Q: A tryptophan sits on a helix of the target, the plasmid stabilization protein ParE from Capnocytophaga. How does a nanobody fit around it?

The target sequence is MEEYEVILSSLANKEWLKVIDWYNDKREGLGFEVFDEIDEYLKRLKTLPYINRIVEGEIRLSTTPRFHFGIFYTVKTNTVFVIGIHNLREDYQDILRRI

The starting nanobody is EVQLVESGGGLVQPGGSLRLSCTASGMDFTIIGMGWYRQAPGNQRELAATIIGSVGKVYADSVKGRFTISRDKNTVYLQMNSLKPEDTAVYYCHLRLFSGGVPTEDYWGQGTQVTVSS

This is the structural model for those sequences.
Amino acid sequence: MEEYEVILSSLANKEWLKVIDWYNDKREGLGFEVFDEIDEYLKRLKTLPYINRIVEGEIRLSTTPRFHFGIFYTVKTNTVFVIGIHNLREDYQDILRRI
Amino acid sequence: EVQLVESGGGLVQPGGSLRLSCTASGMDFTIIGMGWYRQAPGNQRELAATIIGSVGKVYADSVKGRFTISRDKNTVYLQMNSLKPEDTAVYYCHLRLFSGGVPTEDYWGQGTQVTVSS
């Protein structure tokens, strides 16, 4: 089974790091739990890049079960490109236009 | 208490390669991100490459396809291929960690010079 490299856009990286600060503001340590869940689901994409459905064009969506975050990504040869990391309780239409 | 030990810089001709390494040591921290920023004279420090979490990689557009970042536990490596004169800079290891408090903490290495010149 091939392993894929997981590359985040600059914007997705910033979105992921902002999650830490925002949730830690709610409760000390909570931001790390959200960060860790997102990281776990990114790890799955190394070997299972096609496991999630396409939601728009070539964009696929991985949904984290506890905190309900979406990992928005596309797949190319040997590479998963993460274009957004976003709270699915908020509007995410702009992410679908980032390609 | 966190210490960063950097190595691997130097002088290389255009088209050449260098490999940087950085090891973080200390107690009771969780690594959020670890990677490399660079600063040329007269410029601001900019991201070159970093690993966020366990698998996520971020590259500056100017190094994509030429630099490869990797991590083994508390050591991060930057493989720099097809080096160009514009890659000349001081490269700083950067560590972002969580040690139980908020906000998260940032640590910087002393820097290692990379010079790409004929």

A: Every structure and outcome here is computed, and nothing is measured. Numbering runs sequentially along each chain. The binder's CDR2 rests I52 on that tryptophan, W16, while S54 hydrogen-bonds to the target's D39 and K57 pairs with a target strand. CDR1 and CDR3 meet the target's F32. Swaps always refer to the binder, and each mutant is built on and compared with the best design so far.

Q: What does T30V+G53A+K57Y+G100N do?

A: It is predicted to impair binding severely. No reliable pose emerges, so the new contacts are unknown. K57Y removes the charge that pairs with the target's E5, and G53A adds bulk beside its W16, F35 and D39, but neither can be singled out.

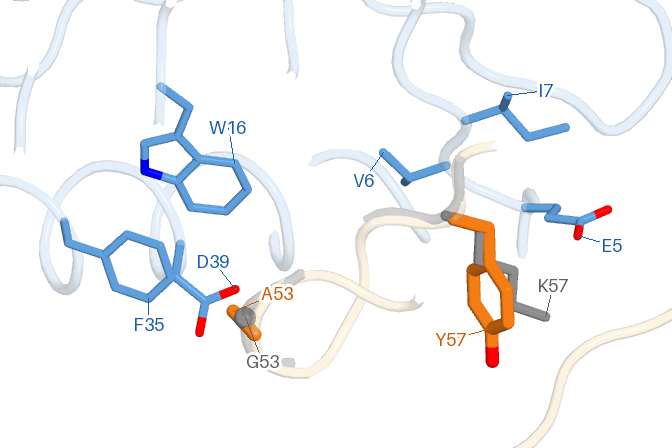
K57Y and G53A near the target's E5, W16, F35 and D39, with old side chains gray, new ones orange and target residues blue. Each close-up shows one of several predicted models, with close polar atoms joined by dashes; only those that persist from model to model count as bonds in the text.

Q: And I52D+G53D+R96K+G100Q?

A: This mutant is predicted to destabilize the complex greatly. The nanobody docks differently, and D52 loses isoleucine's packing against the target's N13, W16 and F35. Carboxylates plausibly suit that largely aromatic patch poorly. New bonds from K96 to the target's D36 and Q100 to its N13 do not compensate.

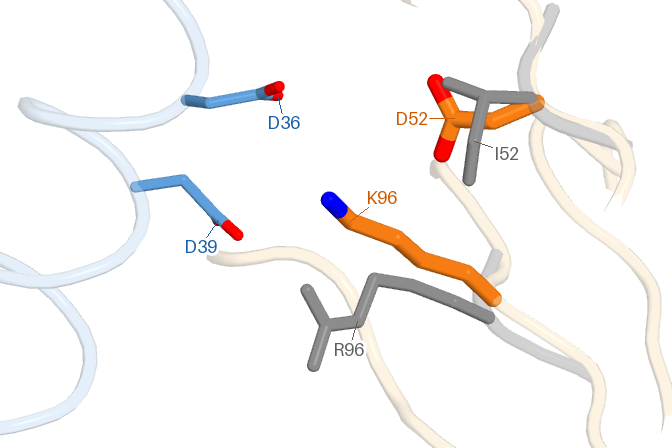
I52D and R96K, overlaid near the target's D36 and D39.

Q: What about G101N alone?

A: Predicted binding is essentially unchanged. Glycine at this CDR3 position only grazes the target's E28, and asparagine merely brushes N24 and E28. The starting design stays.

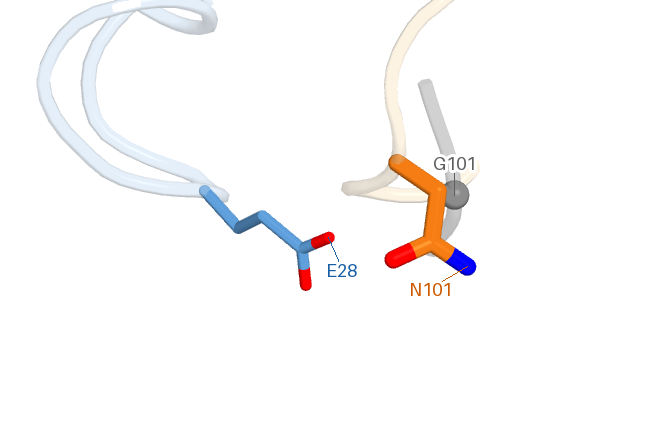
G101N beside the target's E28.

Q: How does I52M+S99L+G101N+V102R fare?

A: It is predicted to improve binding and becomes the best design so far. M52 keeps the target's N13 and W16 and exchanges F35 for L17, perhaps because an unbranched chain follows the helix more easily. N101 now lies against the target's E28, R102 loosens valine's contact with N24, and L99 has no lasting partner. Elsewhere, the binder's R96 gains L17 and its F98 gains G31. All four swaps carry forward, their separate contributions unresolved.

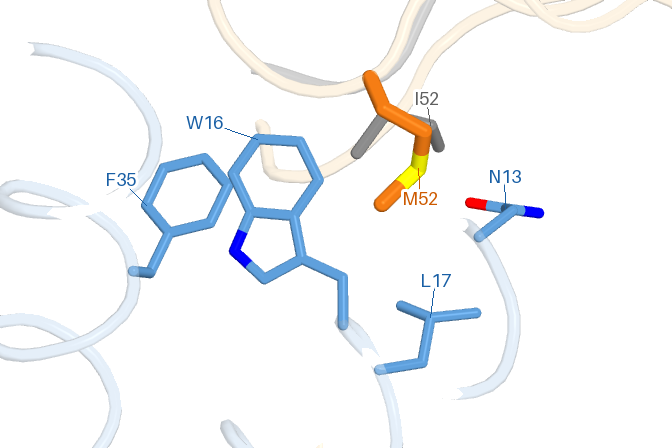
I52M among the target's N13, W16, L17 and F35.

Q: What happens with the reversal N101G?

A: The predicted stability hardly moves. Packing on the target's E28 fades to a light touch, suggesting that asparagine contributes little to the preceding gain. N101 stays.

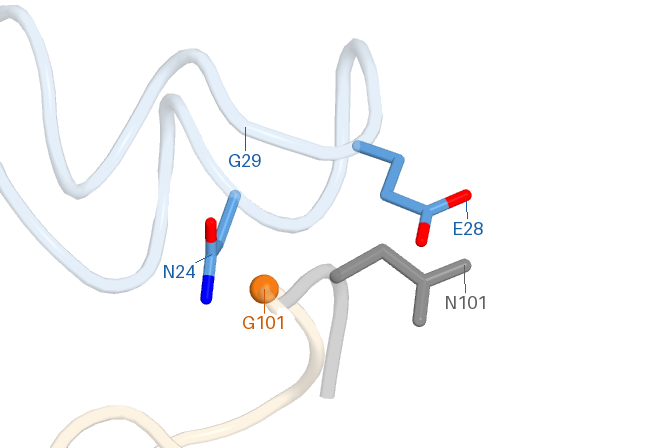
N101G near the target's N24, E28 and G29.

Q: What of M52K+S54E+G56L+N101G?

A: Together they are predicted to impair binding sharply. K52 hydrogen-bonds to the target's N13 but gives up W16 and L17. E54 forms a salt bridge with the target's K43, yet brings negative charge close to D39. L56 reaches the target's V6, L8, L42 and V82, while the binder's V55 loses V6. Since N101G is neutral alone, the CDR2 swaps are the likelier cause.

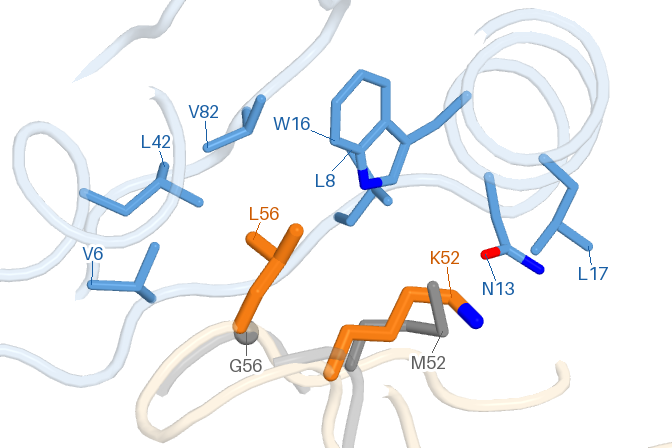
M52K and G56L with the target's V6, L8, W16, L17 and L42.

Q: And G53A+V55F+G56E+K57N?

A: A large destabilization of the complex is predicted. The pose changes: F55 lands on the target's G29 and F32, away from valine's pocket of V6, L42, K43 and K46. N57 keeps neither the salt bridge to the target's E5 nor the backbone bonds to V6 and L8, and A53 and E56 find no steady partner.

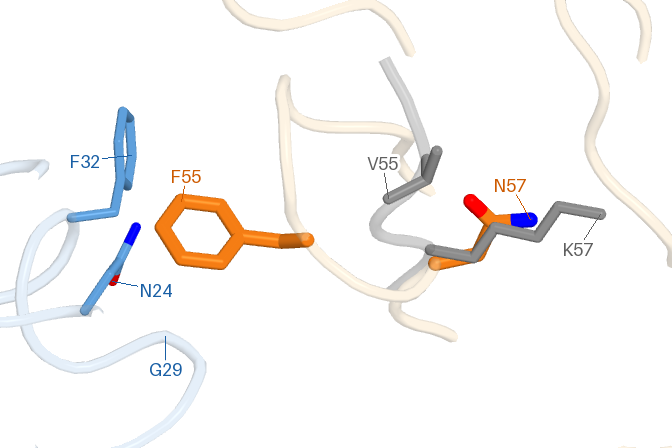
V55F and K57N, overlaid near the target's N24, G29 and F32.

Q: How about I32Y+S54K+G56L+V58L?

A: These swaps are predicted to impair binding heavily. Y32 and L58 keep their predecessors' contacts with the target's F35 and N13. K54 loses serine's side-chain bond to the target's D39 and sits near the like-charged K43. L56 tucks against L8, L42 and V82, but the binder's M52 leaves N13, W16 and L17 for F35, so added bulk may displace the loop.

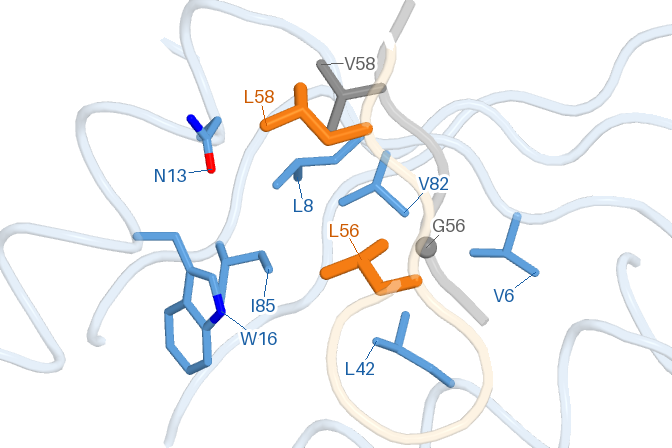
G56L and V58L near the target's L8, N13, L42 and V82.

Q: What does G53A do by itself?

A: It is predicted to destabilize the complex. The methyl group presses on the target's W16, F35 and D39, which glycine only skims. Meanwhile the binder's V55 loses V6, and its F98 loses I20 and G31. The inference is that even a small side chain here pushes other residues out of place.

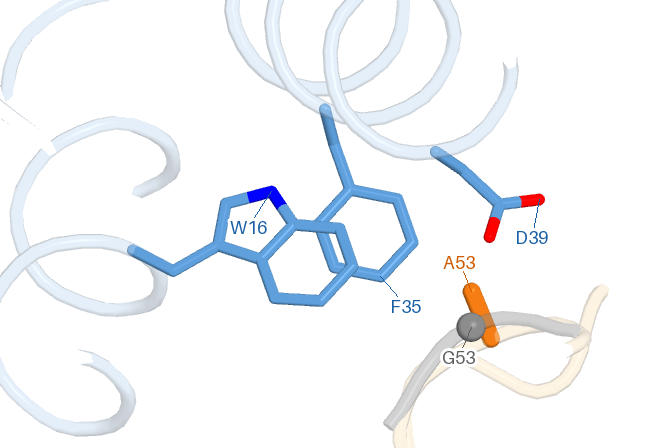
G53A beside the target's W16, F35 and D39.

Q: And N101Y?

A: No real change in binding is predicted. Tyrosine rests on the target's E28 as asparagine does. The binder's M52 and V58 pick up L8, while its F98 lets go of I20 and G31. Position 101 appears tolerant of size, and N101 remains.

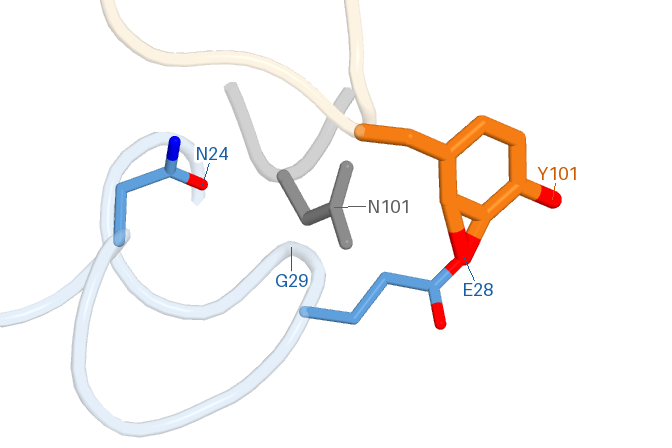
N101Y near the target's N24, E28 and G29.

Q: What comes of I32L+V58Y+G100L+N101S?

A: The combination is predicted to destabilize the complex substantially. L32 still meets the target's F35, but the nanobody is repositioned. Y58 loses valine's contact with the target's N13, L100 just skims that residue, and S101 leaves E28 to hydrogen-bond with L8 and N13. The contacts do not reveal which swap drives the move.

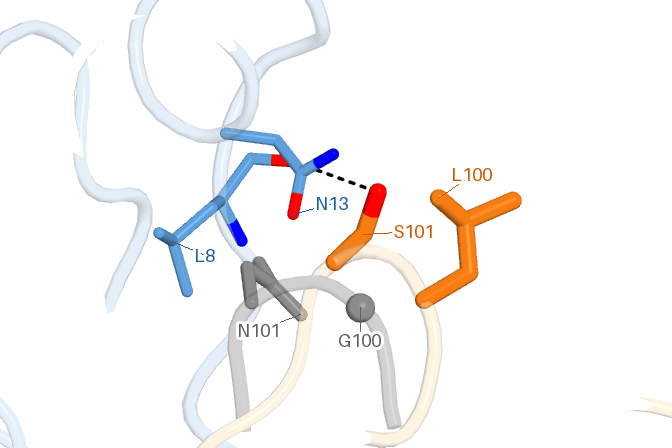
N101S and G100L, overlaid near the target's L8 and N13.

Q: What about G53Y+V55T+Y59A+R96S?

A: This set is predicted to impair binding by a wide margin. Y53 lies against the target's F32, F35 and D39. T55 keeps valine's pocket and adds hydrogen bonds to D39, but the binder's S54 loses its backbone bond there. S96 gives up the target's L17, and A59 loses faint contacts with E5 and I7. Crowding at 53 would fit the G53A result, though it is not isolated here.

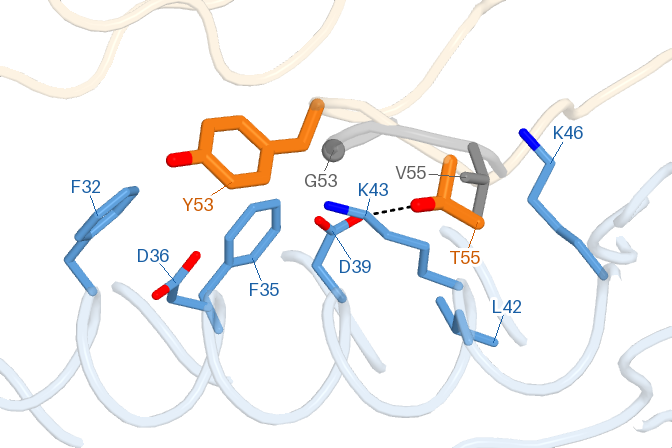
V55T and G53Y with the target's F32, F35, D39, L42 and K43.

Q: And V55L alone?

A: The complex is predicted to be about as stable as before. Leucine contacts the same target residues, V6, L42, K43 and K46, so this pocket seems to accept a slightly larger aliphatic group without rewarding it. V55 is kept.

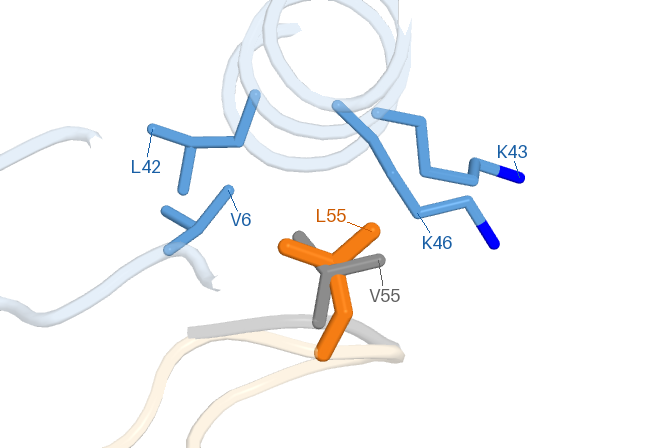
V55L among the target's V6, L42, K43 and K46.

Q: How does M52F+S54E+G56P+F98M turn out?

A: It is predicted to impair binding. In an altered pose, F52 moves to the target's F32, E54 loses D39 and K43, and P56 grazes E28. M98 abandons phenylalanine's patch of I20, N24, G31 and F32 for W16, L17 and F35. Hydrophobic contact survives, but apparently does not make up for the original CDR2 fit.

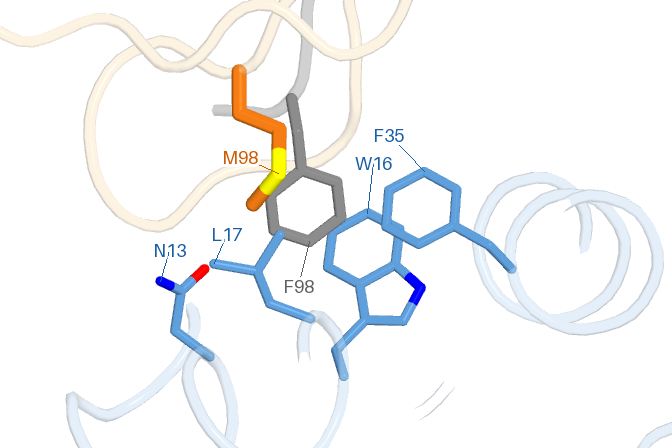
F98M, overlaid near the target's W16, L17 and F35.

Q: What of I32M+G56I+Y59M+N101Y?

A: The mutant is predicted to destabilize the complex strongly. M32 adds the target's I20 to F35, M59 remains peripheral, and Y101 stays on E28. I56 settles against the target's V6, L8 and L42, while the binder's V55 loses V6 and L42 and its M52 loses N13. A side chain at 56 may compete with V55 for the same space.

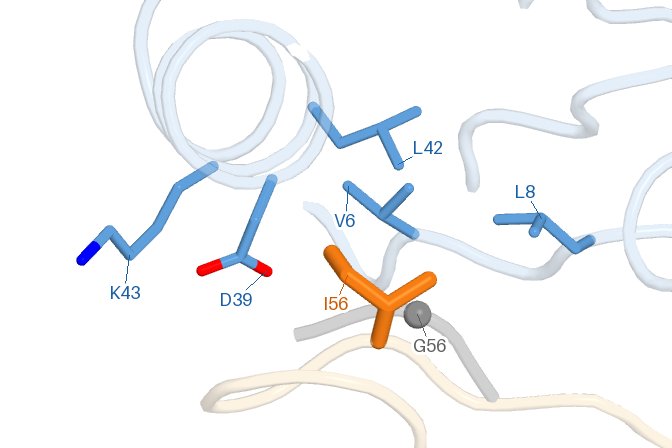
G56I near the target's V6, L8 and L42.

Q: And G53F+G56A+Y59N+G100D?

A: These are predicted to impair binding drastically. The pose is too uncertain to assign contacts. Both CDR2 glycines, which lie close to the target surface, gain side chains, so crowding is plausible, but Y59N and G100D could also contribute.

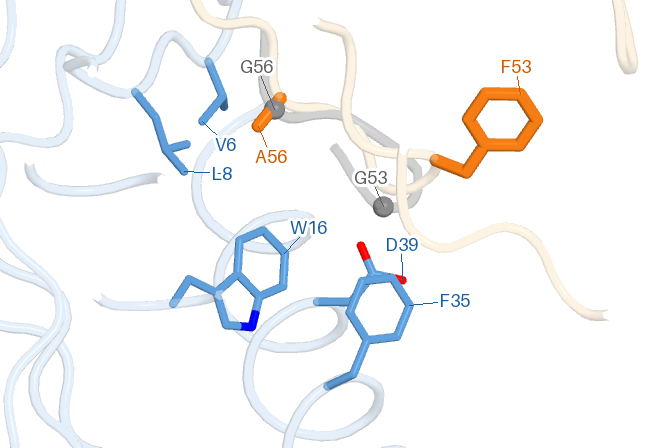
G56A and G53F near the target's V6, L8, W16, F35 and D39.

Q: What does G53N do alone?

A: It is predicted to destabilize the complex severely. Asparagine contacts the target's F35 and hydrogen-bonds to D39, where glycine makes only light contact, but the binder's S54 loses its backbone bond to D39. As with alanine, the new side chain seems to disturb more than it adds.

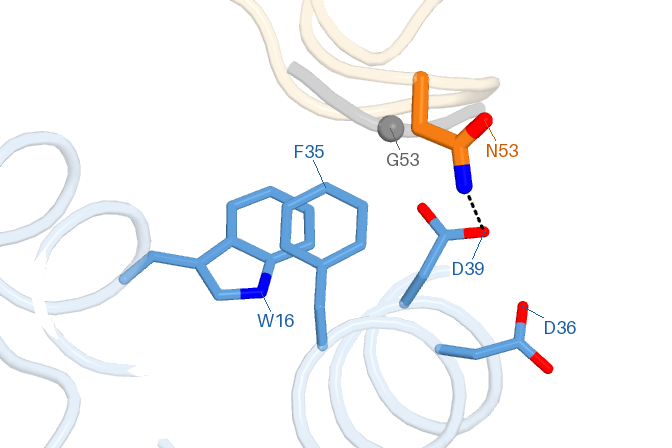
G53N beside the target's W16, F35, D36 and D39.

Q: What about P103S?

A: This swap is predicted to stabilize the complex, making it the best design so far. Serine, like proline, scarcely reaches the target's N24. The changes lie elsewhere: the binder's R96 trades packing on L17 for a salt bridge with D21, and its N101 meets F32. Removing proline's backbone constraint may let CDR3 settle more favorably.

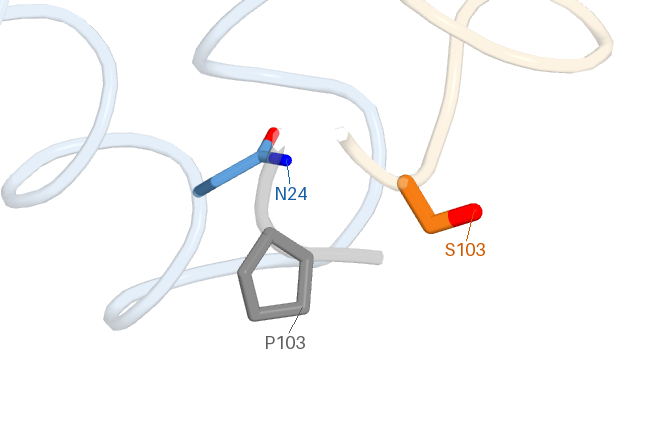
P103S, overlaid beside the target's N24.

Q: And G53S+V55F+G56F+S103G?

A: They are predicted to impair binding greatly. No trustworthy pose is found. The swaps enlarge both CDR2 glycines, put a ring in place of V55 and replace the newly gained serine, so the cause cannot be pinned to one position.

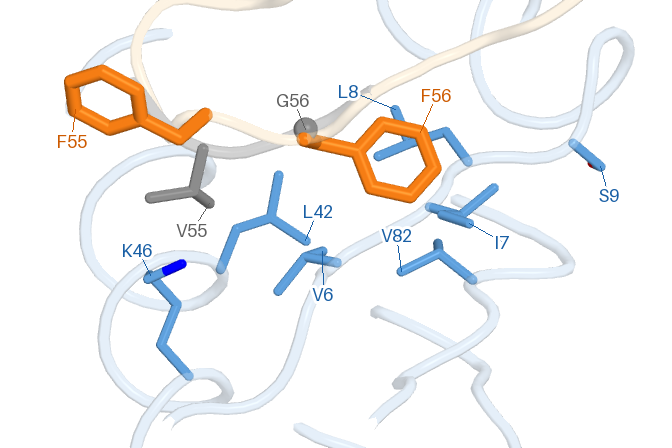
G56F and V55F, laid onto the earlier pose near the target's V6, L8, L42 and K46.

Q: Which design is best overall?

A: The one carrying I52M+S99L+G101N+V102R+P103S. It is predicted to improve binding greatly over the start, and its modelled interface is confident.

Its sequence is EVQLVESGGGLVQPGGSLRLSCTASGMDFTIIGMGWYRQAPGNQRELAATIMGSVGKVYADSVKGRFTISRDKNTVYLQMNSLKPEDTAVYYCHLRLFLGNRSTEDYWGQGTQVTVSS

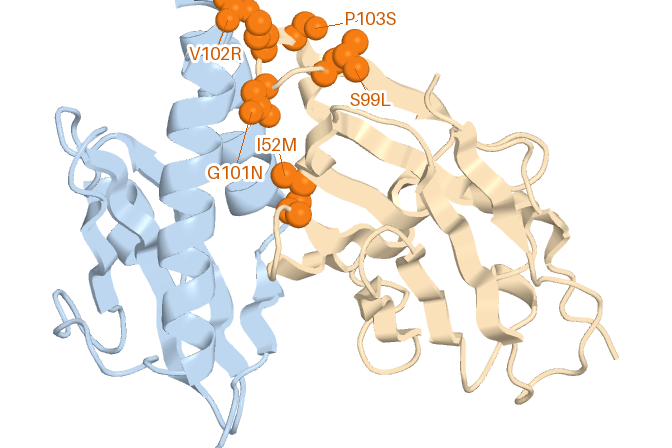
The whole final complex, with the target pale blue, the binder pale orange and side chains that differ from the start as orange spheres.

Q: What does this target want from a binder?

A: The predictions favor a closely fitted CDR2. That means a flexible hydrophobic residue at 52 against the target's L8, N13, W16 and L17, a small hydrogen-bonding serine at 54 for D39, and valine or leucine at 55 between V6, L42, K43 and K46. K57 supplies a positive charge for the target's E5 and backbone pairing with its strand, and V58 covers L8 and N13.

Beyond CDR2, the binder's T30, I32 and aromatic F98 cover the target's F32 and F35, and its R96 and R102 offer positive charges to D21 and E28. Serine is favored over proline at 103, while 101 is permissive.

The predictions argue most directly against any side chain tried at 53. Replacing G56, or putting charges at 52 or 54, also looks unfavorable, although those swaps appear only in combinations. Above all, they disfavor new contacts that dislodge the ones CDR2 already makes.